Student: What surface of the target does this binder cover?

Tutor: It covers a patch of helices and loops on a bromodomain-containing protein from Digenea, where aromatic and aliphatic side chains mix with charged ones. The binder is an antibody Fv.

Student: Here are the starting sequences, numbered sequentially along each chain.

Target: MEPVWIQEAKQLAEKIRPILNALRSHILAGPFQKPVTVDEAPDYYDIIVFPIDLSTMWERLKSNYYVTKSLFIADMMRMFHNCRTYNQQDSYLYRSANTLERYFINKMKEADLWP

Binder: VH: EVQLQESGPSLVKPSQTLSLTCSVTGDSITDNMWSWIRKFPGNKLEYMGYIAGDGDTAYHPSLKSRISITRDTSKNQYYLQLNSVTTEDTATYYCARLYGDYWGQGTSVTVSS VL: DIVLTQSPATLSVTPGDSVSLSCRASQSVRKLLHWYQQKSHESPRLLIKYASTLVSGIPSRFSGSGSGTDFTLSINSVETEDFGMYFCQQLKQSISTFGGGTKLEIK

Predicted structure:
């Protein structure tokens, strides 16, 4: 018999799975799919202390890490914050983070998971 | 499915304002970003600018003094206004979702006396 | 402004040939580059996103490669429906730019 918190995490996982999949399939999400590599951005990890990406969130979802919706929201919002911290305001990536964040919030509201 | 449809005049006189409408179905213009892109004679494409889901806009630097992109969320439409046109603004004008994952059919606009 | 230079301007081929189209950027755009096809009297269609990712529904004979400043769109065994214009687009800047296009035409 699984602990109650694992059962609750599995139930939450079924609610947030379609949301995470919607983000992963969005055309703007390409740069967020995997951890940033040092080849792509040599100074990234000098600036970004707590990296996160969509593939890591997917693995966390599969491992029942998201025992509350707040943990999922925190990871997703940190991903967008990291992007806006590293990139200049007039860049494609900065603007993509803004658009994806709004998209994410709207998906969460549709699922009755926001705030 | 997402669909975009441009509408507006096919002929505009020099010095006048070009006004186009993009009607969107299958998605809400309060989501994503919504672009205007034009194709000149000779197959040159120019990204003119966008309006984001929250209403924020950005414009090509060469157009920033003459362009305005606006929207009406109740009609699910967004608009292009290009002031003080010249013959060099003759082009096919497209509306597009984001940077071009969905495009309208395009509308041909000629600027001529 | 990031300038994208496509070459050749025109490429004449016979169906069944395999071809490569070049796009060169004036500065690094990393992998932030899309490829479009536009046939006569049609709107552009997105083929390849982020240099190398094939868009769902696009035939597997299309592929993309490159990063930084040099990018290639490849078509393995061109079919008659593939003739038309091909454009690259950079997405490093929030106001993107397009290449001048390559016309793929029947020989």
């Amino acid at each position: 018999m699984e602990p109650v918190w694992i059962q609750e995490a599995k139930q939450l996982a079924e609610k947030i799975r379609p949301i995470l999949n919607a983000l992963r399939s969005h055309i703007l999400a390409g740069p967020f799919q995997k951890p940033v590599t040092v080849d792509e951005a040599p100074d990234y990890y000098d600036i970004i202390v707590f990296p996160i990406d969509l593939s890591t969130m997917w693995e966390r979802l599969k491992s029942n890490y998201y025992v509350t919706k707040s943990l999922f929201i925190a990871d997703m919002m940190r991903m967008f914050h990291n992007c806006r911290t590293y990139n200049q305001q007039d860049s494609y990536l900065y603007r993509s983070a803004n658009t994806l964040e709004r998209y994410f919030i709207n998906k969460m509201k549709e699922a009755d998971l926001w705030p | 499915e997402v669909q975009l449809q441009e509408s507006g005049p096919s002929l505009v006189k020099p010095s006048q304002t070009l006004s186009l409408t993009c009607s969107v179905t299958g998605d809400s213009i309060t989501d994503n970003m919504w672009s205007w892109i034009r194709k000149f004679p000779g197959n040159k494409l120019e990204y003119m600018g966008y309006i984001a889901g929250d209403g924020d806009t950005a414009y090509h630097p060469s157009l920033k003094s003459r362009i305005s992109i606006t929207r009406d969320t109740s009609k699910n439409q967004y608009y292009l206004q290009l002031n003080s046109v010249t013959t060099e603004d003759t082009a096919t004008y497209y509306c597009a979702r984001l940077y071009g994952d969905y495009w309208g059919q395009g509308t041909s606009v000629t600027v001529s006396s | 402004d990031i300038v994208l230079t496509q070459s050749p301007a025109t490429l004449s081929v016979t169906p069944g040939d395999s071809v490569s189209l070049s796009c060169r950027a004036s500065q690094s755009v990393r992998k932030l580059l899309h490829w479009y096809q536009q046939k006569s009297h049609e709107s552009p269609r997105l083929l390849i996103k982020y240099a190398s990712t094939l868009v769902s529904g696009i035939p597997s004979r299309f592929s993309g490669s490159g990063s930084g400043t040099d990018f290639t769109l490849s078509i393995n065994s061109v079919e008659t429906e593939d003739f038309g214009m091909y454009f690259c687009q950079q997405l490093k800047q929030s106001i993107s730019t397009f290449g001048g296009g390559t016309k793929l035409e029947i020989k």

How should I read the trials?

Tutor: All structures and outcomes here are computed predictions, so real binding may differ. Each trial mutates the template, meaning the best design so far, and is compared with it.

Student: The first trial changes light-chain Y to V at position 50, in CDR-L2. What happens?

Tutor: It underperforms in silico by a wide margin. The tyrosine lies against target I27, G30, P31 and Y92, hydrogen bonding to Y92 and the I27 backbone. With valine there is no reliable model of the complex, perhaps because it lacks both the reach and the hydroxyl.

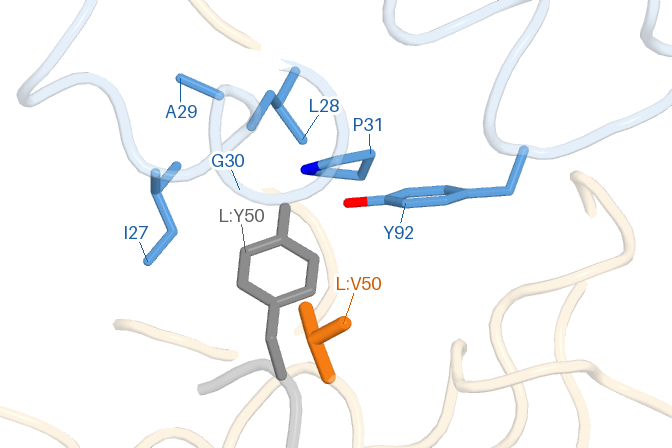
Light-chain Y to V at position 50, with the old side chain gray, the new one orange, and target residues including I27, P31 and Y92 blue. Throughout, dashed lines are the polar contacts of just the one model drawn; the text goes by what most predictions agree on, which may be fewer bonds.

Student: What about heavy-chain D to K at position 31, in CDR-H1?

Tutor: That is predicted to destabilize the complex severely. The aspartate hydrogen bonds to target N106, whereas the lysine variant cannot be placed with confidence. A long, positive side chain may be a poor substitute for a short hydrogen bond acceptor.

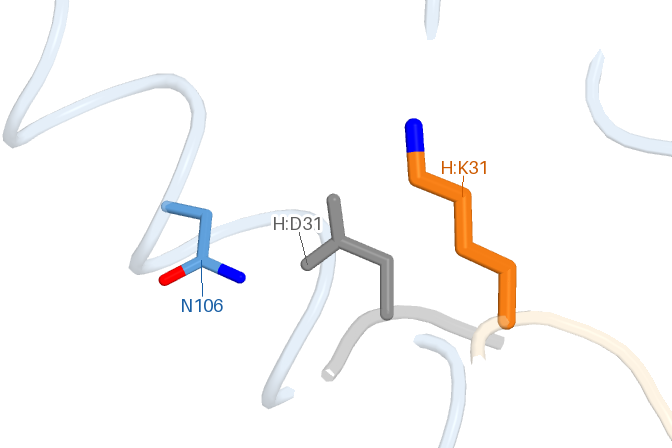
Heavy-chain D to K at position 31, with target N106.

Student: And heavy-chain Y to W at position 99, in CDR-H3?

Tutor: It underperforms in silico. Tryptophan keeps the tyrosine's contact with target Y92 and adds I27 and L28, but light-chain L32 and Y50 stop packing against target Y92. The larger ring may crowd its neighbours.

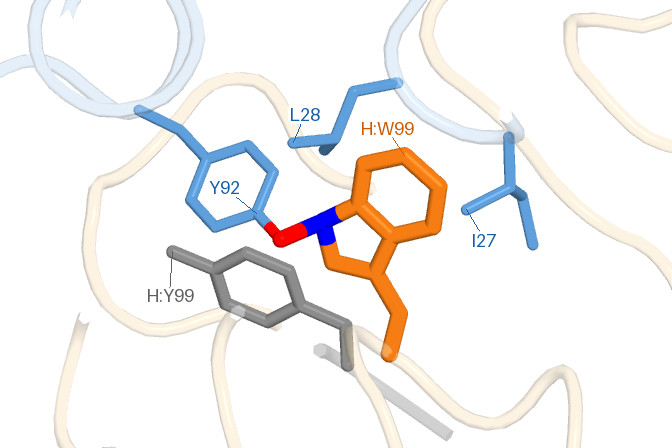
Heavy-chain Y to W at position 99, beside target I27, L28 and Y92.

Student: How does light-chain S to A at position 94, in CDR-L3, fare?

Tutor: It outperforms the template in silico and replaces it. Alanine keeps the backbone-to-backbone hydrogen bond with target D90 and gives up serine's side-chain bond to that backbone. The hydroxyl seems dispensable, though the contacts do not explain the gain.

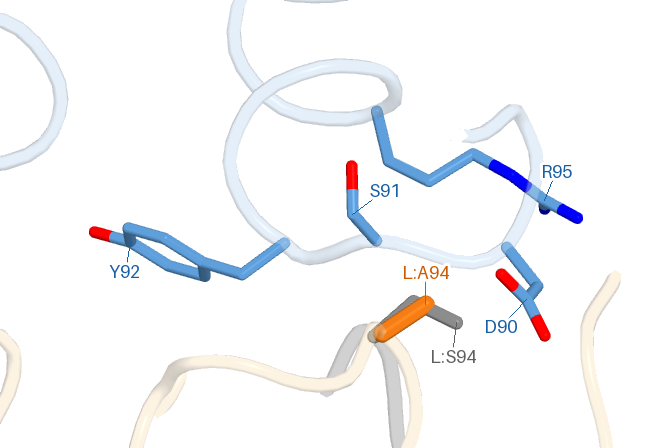
Light-chain S to A at position 94, near target D90, S91, Y92 and R95.

Student: Suppose the heavy chain takes M to L at position 33, Y to F at position 50 and L to V at position 98, one in each CDR?

Tutor: Together they are predicted to destabilize the complex greatly. Heavy-chain position 33 keeps target L28 but loses T99. Phenylalanine rests on target R95 without tyrosine's hydrogen bond, and valine meets target Y92 instead of H26, I27 and L28. No single mutation can be blamed.

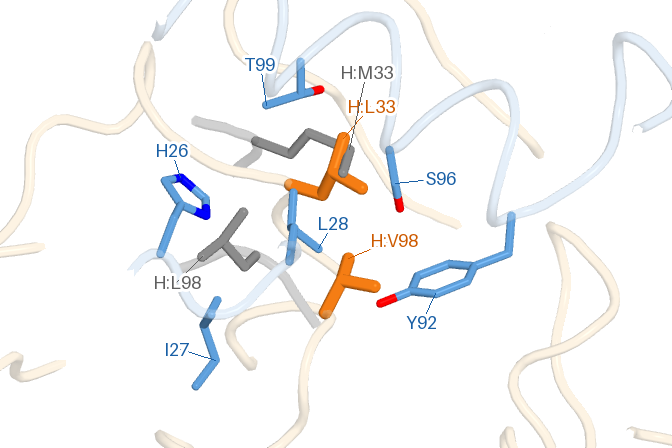
Heavy-chain M to L at position 33 and L to V at position 98, with target H26, L28, Y92 and T99.

Student: What does heavy-chain Y to P at position 99 do?

Tutor: It is predicted to stabilize the complex, and it is carried forward. Proline contacts target I27 where tyrosine contacted Y92. Heavy-chain R97 also reaches I27, and heavy-chain D31 trades target N106 for H26 and Y103, while heavy-chain N32 and L98 lose their contacts with H26. The compact, rigid residue may reseat the loops.

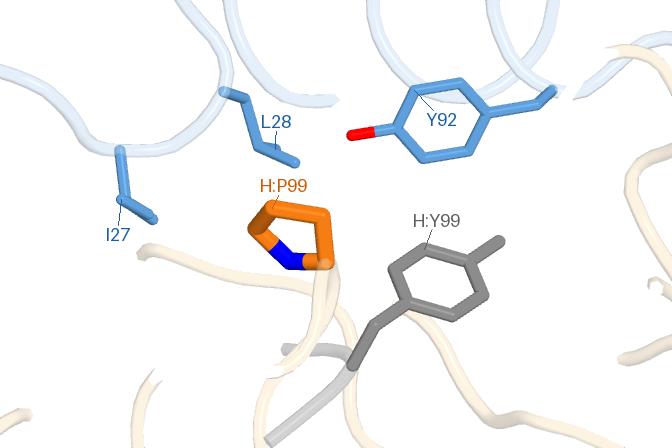
Heavy-chain Y to P at position 99, beside target I27, L28 and Y92.

Student: And heavy-chain M to Q at position 33, in CDR-H1?

Tutor: This mutation underperforms in silico. In the current template, methionine nestles among target L28, R95, S96 and T99. Glutamine hydrogen bonds to T99 and the R95 backbone but packs only against L28 and T99. The new bonds may not repay the cost of burying an amide.

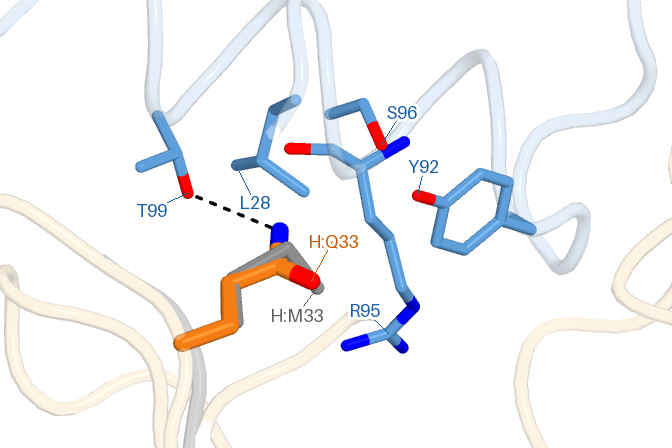
Heavy-chain M to Q at position 33, among target L28, R95, S96 and T99.

Student: What about heavy-chain M to D at position 33?

Tutor: Aspartate is predicted to destabilize the complex. It touches and hydrogen bonds to target T99 but loses L28, R95 and S96, although heavy-chain N32 regains its bond to target H26. It is probably too short and too charged for methionine's niche.

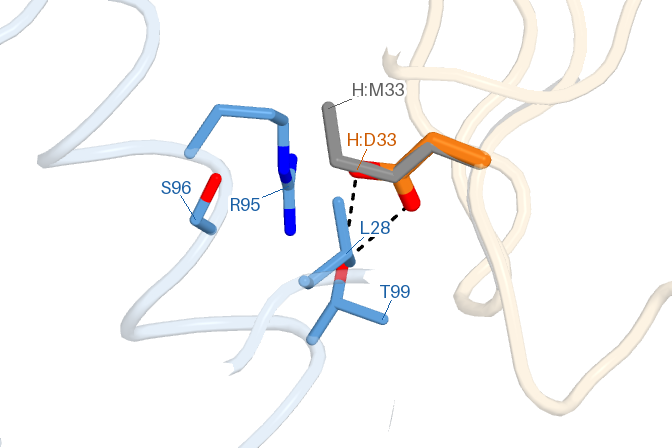
Heavy-chain M to D at position 33, among target L28, R95, S96 and T99.

Student: How does heavy-chain L to N at position 98, in CDR-H3, compare?

Tutor: It ties in silico, so the template stands. Leucine now rests on target Y92, while asparagine only grazes I27, L28 and Y92. That hydrophobic contact apparently contributes little here.

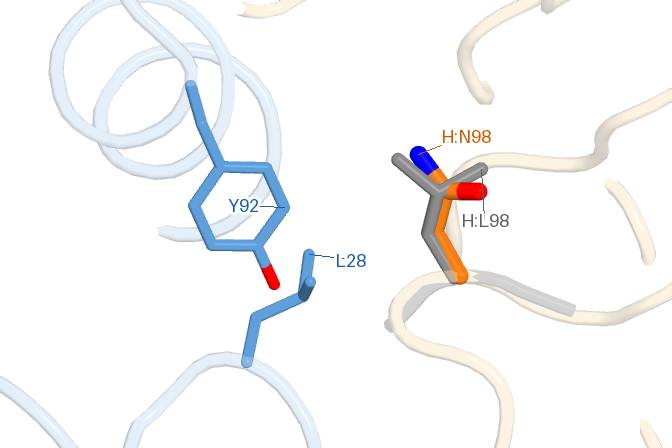
Heavy-chain L to N at position 98, near target L28 and Y92.

Student: The next trial combines heavy-chain D to K at position 31 and D to G at position 56 with light-chain K to R at position 31. What follows?

Tutor: The combination underperforms heavily in silico. Heavy-chain position 31 lets go of target H26 and Y103, and the glycine in CDR-H2 forfeits a salt bridge to target R95. Light-chain K92 also loses its backbone bond to target Y92. In CDR-L1, light-chain R30 and R31 gain salt bridges to target E40, which seem insufficient compensation. The heavy-chain lysine is a suspect, given its earlier result alone.

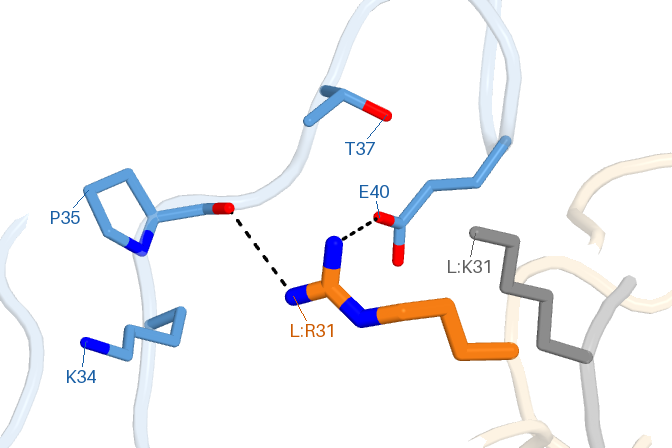
Light-chain K to R at position 31, with target K34, P35, T37 and E40.

Student: What about light-chain K to F at position 49, in the framework?

Tutor: Predicted stability is about the same, and the mutation is not kept. Lysine only brushes target I27, while phenylalanine packs against it. The ring suits an aliphatic partner, but the extra contact brings no evident benefit.

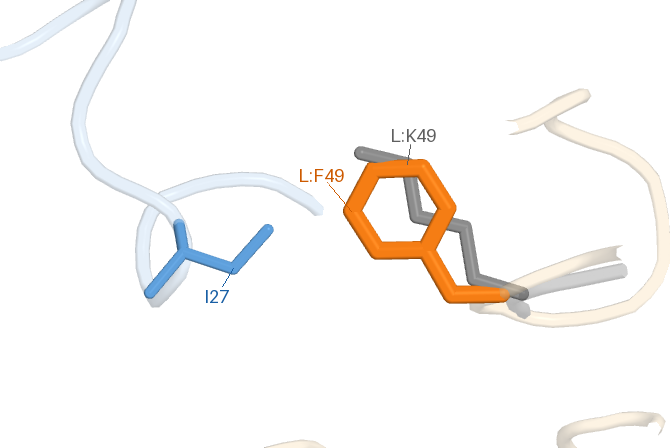
Light-chain K to F at position 49, beside target I27.

Student: And light-chain Y to W at position 50?

Tutor: It matches the template in silico without replacing it. Tyrosine here touches target P31 and hydrogen bonds to Y92, whereas tryptophan lies across G30, P31 and Y92. Taken with the valine result, this suggests that a broad aromatic face matters more than the hydroxyl.

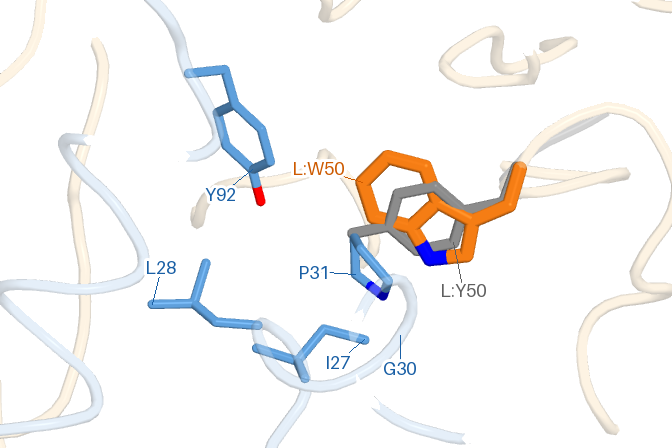
Light-chain Y to W at position 50, with target G30, P31 and Y92.

Student: What comes of light-chain L to M at position 91, in CDR-L3?

Tutor: The prediction hardly moves, so leucine stays. Both hydrophobic side chains lean on target Y92. Light-chain Y50 loses its hydrogen bond to that residue, another sign that this bond may be optional.

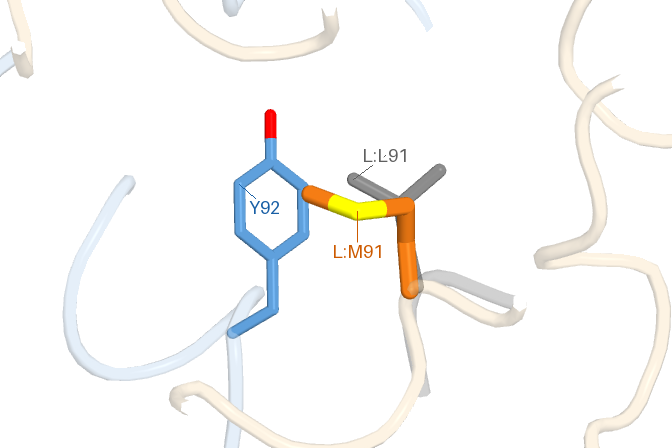
Light-chain L to M at position 91, beside target Y92.

Student: Suppose heavy-chain Y to M at position 50 comes with light-chain L to V at position 91 and Q to V at position 93?

Tutor: That set is predicted to destabilize the complex. Methionine stays against target R95 but lacks tyrosine's hydrogen bond. Light-chain position 91 still meets target Y92, and position 93 still only skims target D90, S91 and Y92. The lost bond is a plausible cause, but this trial does not isolate it.

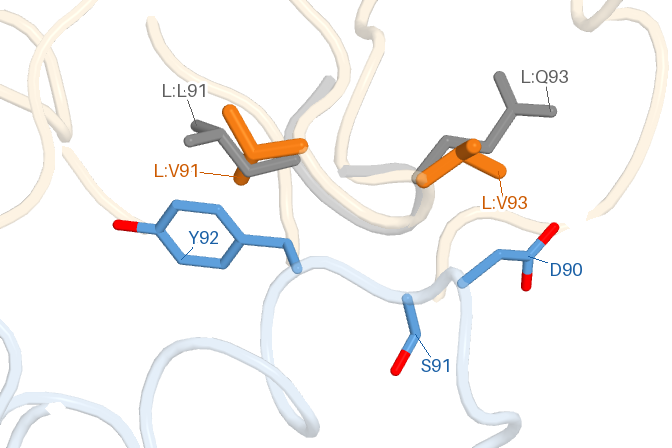
Light-chain L to V at position 91 and Q to V at position 93, near target D90, S91 and Y92.

Student: What about heavy-chain M to Q at position 33 and L to N at position 98, with light-chain K to L at position 92?

Tutor: This design outperforms in silico and becomes the template. Glutamine again trades some packing for hydrogen bonds to target T99 and the R95 backbone, and asparagine makes only glancing contact. The new CDR-L3 leucine keeps lysine's backbone bond to target Y92. Elsewhere, heavy-chain N32 bonds to target H26, light-chain Y50 settles against target Y92, and heavy-chain P99 leaves target I27.

Alone, the glutamine underperforms and the asparagine is neutral. The leucine is never tried alone, so the gain could come from it or from the combination.

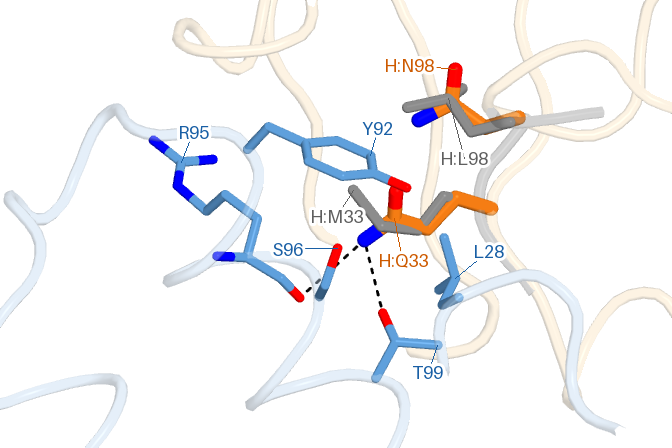
Heavy-chain M to Q at position 33 and L to N at position 98, with target L28, Y92, R95 and T99.

Student: And light-chain L to F at position 92?

Tutor: It is level with the template in silico, and leucine remains. Both residues make the same backbone-to-backbone hydrogen bond with target Y92, which presumably gains nothing from a larger side chain.

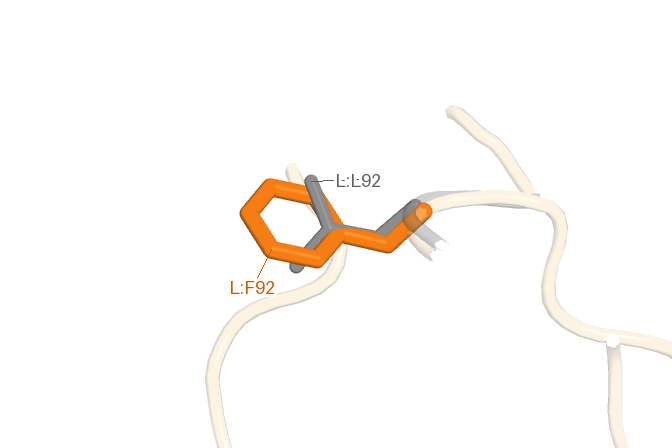
Light-chain L to F at position 92, with no target residue near enough to be drawn.

Student: Which design is best overall?

Tutor: The one carrying heavy-chain Q33, N98 and P99 with light-chain L92 and A94. It far outperforms the starting design in silico, and its interface is modelled with confidence.

Its sequence is: VH: EVQLQESGPSLVKPSQTLSLTCSVTGDSITDNQWSWIRKFPGNKLEYMGYIAGDGDTAYHPSLKSRISITRDTSKNQYYLQLNSVTTEDTATYYCARNPGDYWGQGTSVTVSS VL: DIVLTQSPATLSVTPGDSVSLSCRASQSVRKLLHWYQQKSHESPRLLIKYASTLVSGIPSRFSGSGSGTDFTLSINSVETEDFGMYFCQQLLQAISTFGGGTKLEIK

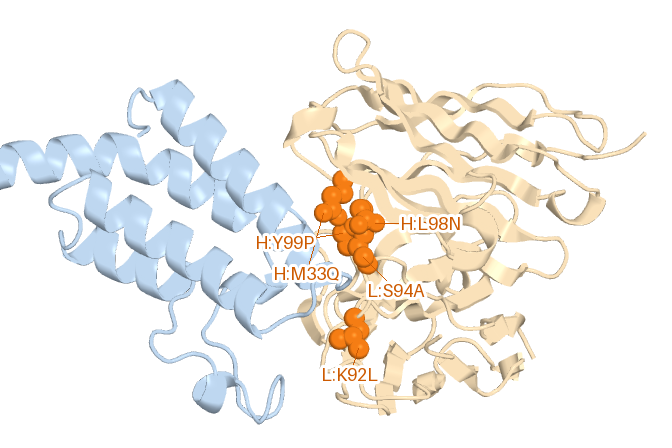
The final complex, with the target pale blue, the binder pale orange, and side chains that differ from the start as orange spheres.

Student: So what does this target want from a binder?

Tutor: The predictions favor hydrophobic packing around target Y92, supplied in the final design by light-chain Y50 and L91 and heavy-chain P99. Light-chain position 50 suits a large aromatic that also covers target P31, and light-chain position 91 accepts leucine or methionine. Light-chain positions 92 and 94 hold target Y92 and D90 through backbone bonds, with alanine preferred to serine at 94.

They also favor heavy-chain D31 beside target H26 and Y103, and probably a hydrogen-bonding tyrosine and an acid at heavy-chain positions 50 and 56 for target R95, though those two change only in combinations. Against target L28 and T99, heavy-chain position 33 suits methionine, or glutamine alongside its companion mutations.

The predictions argue against valine at light-chain position 50, and against lysine at 31, aspartate at 33 and tryptophan at 99 in the heavy chain. An added contact seems a poor bargain when it disturbs the packing already in place.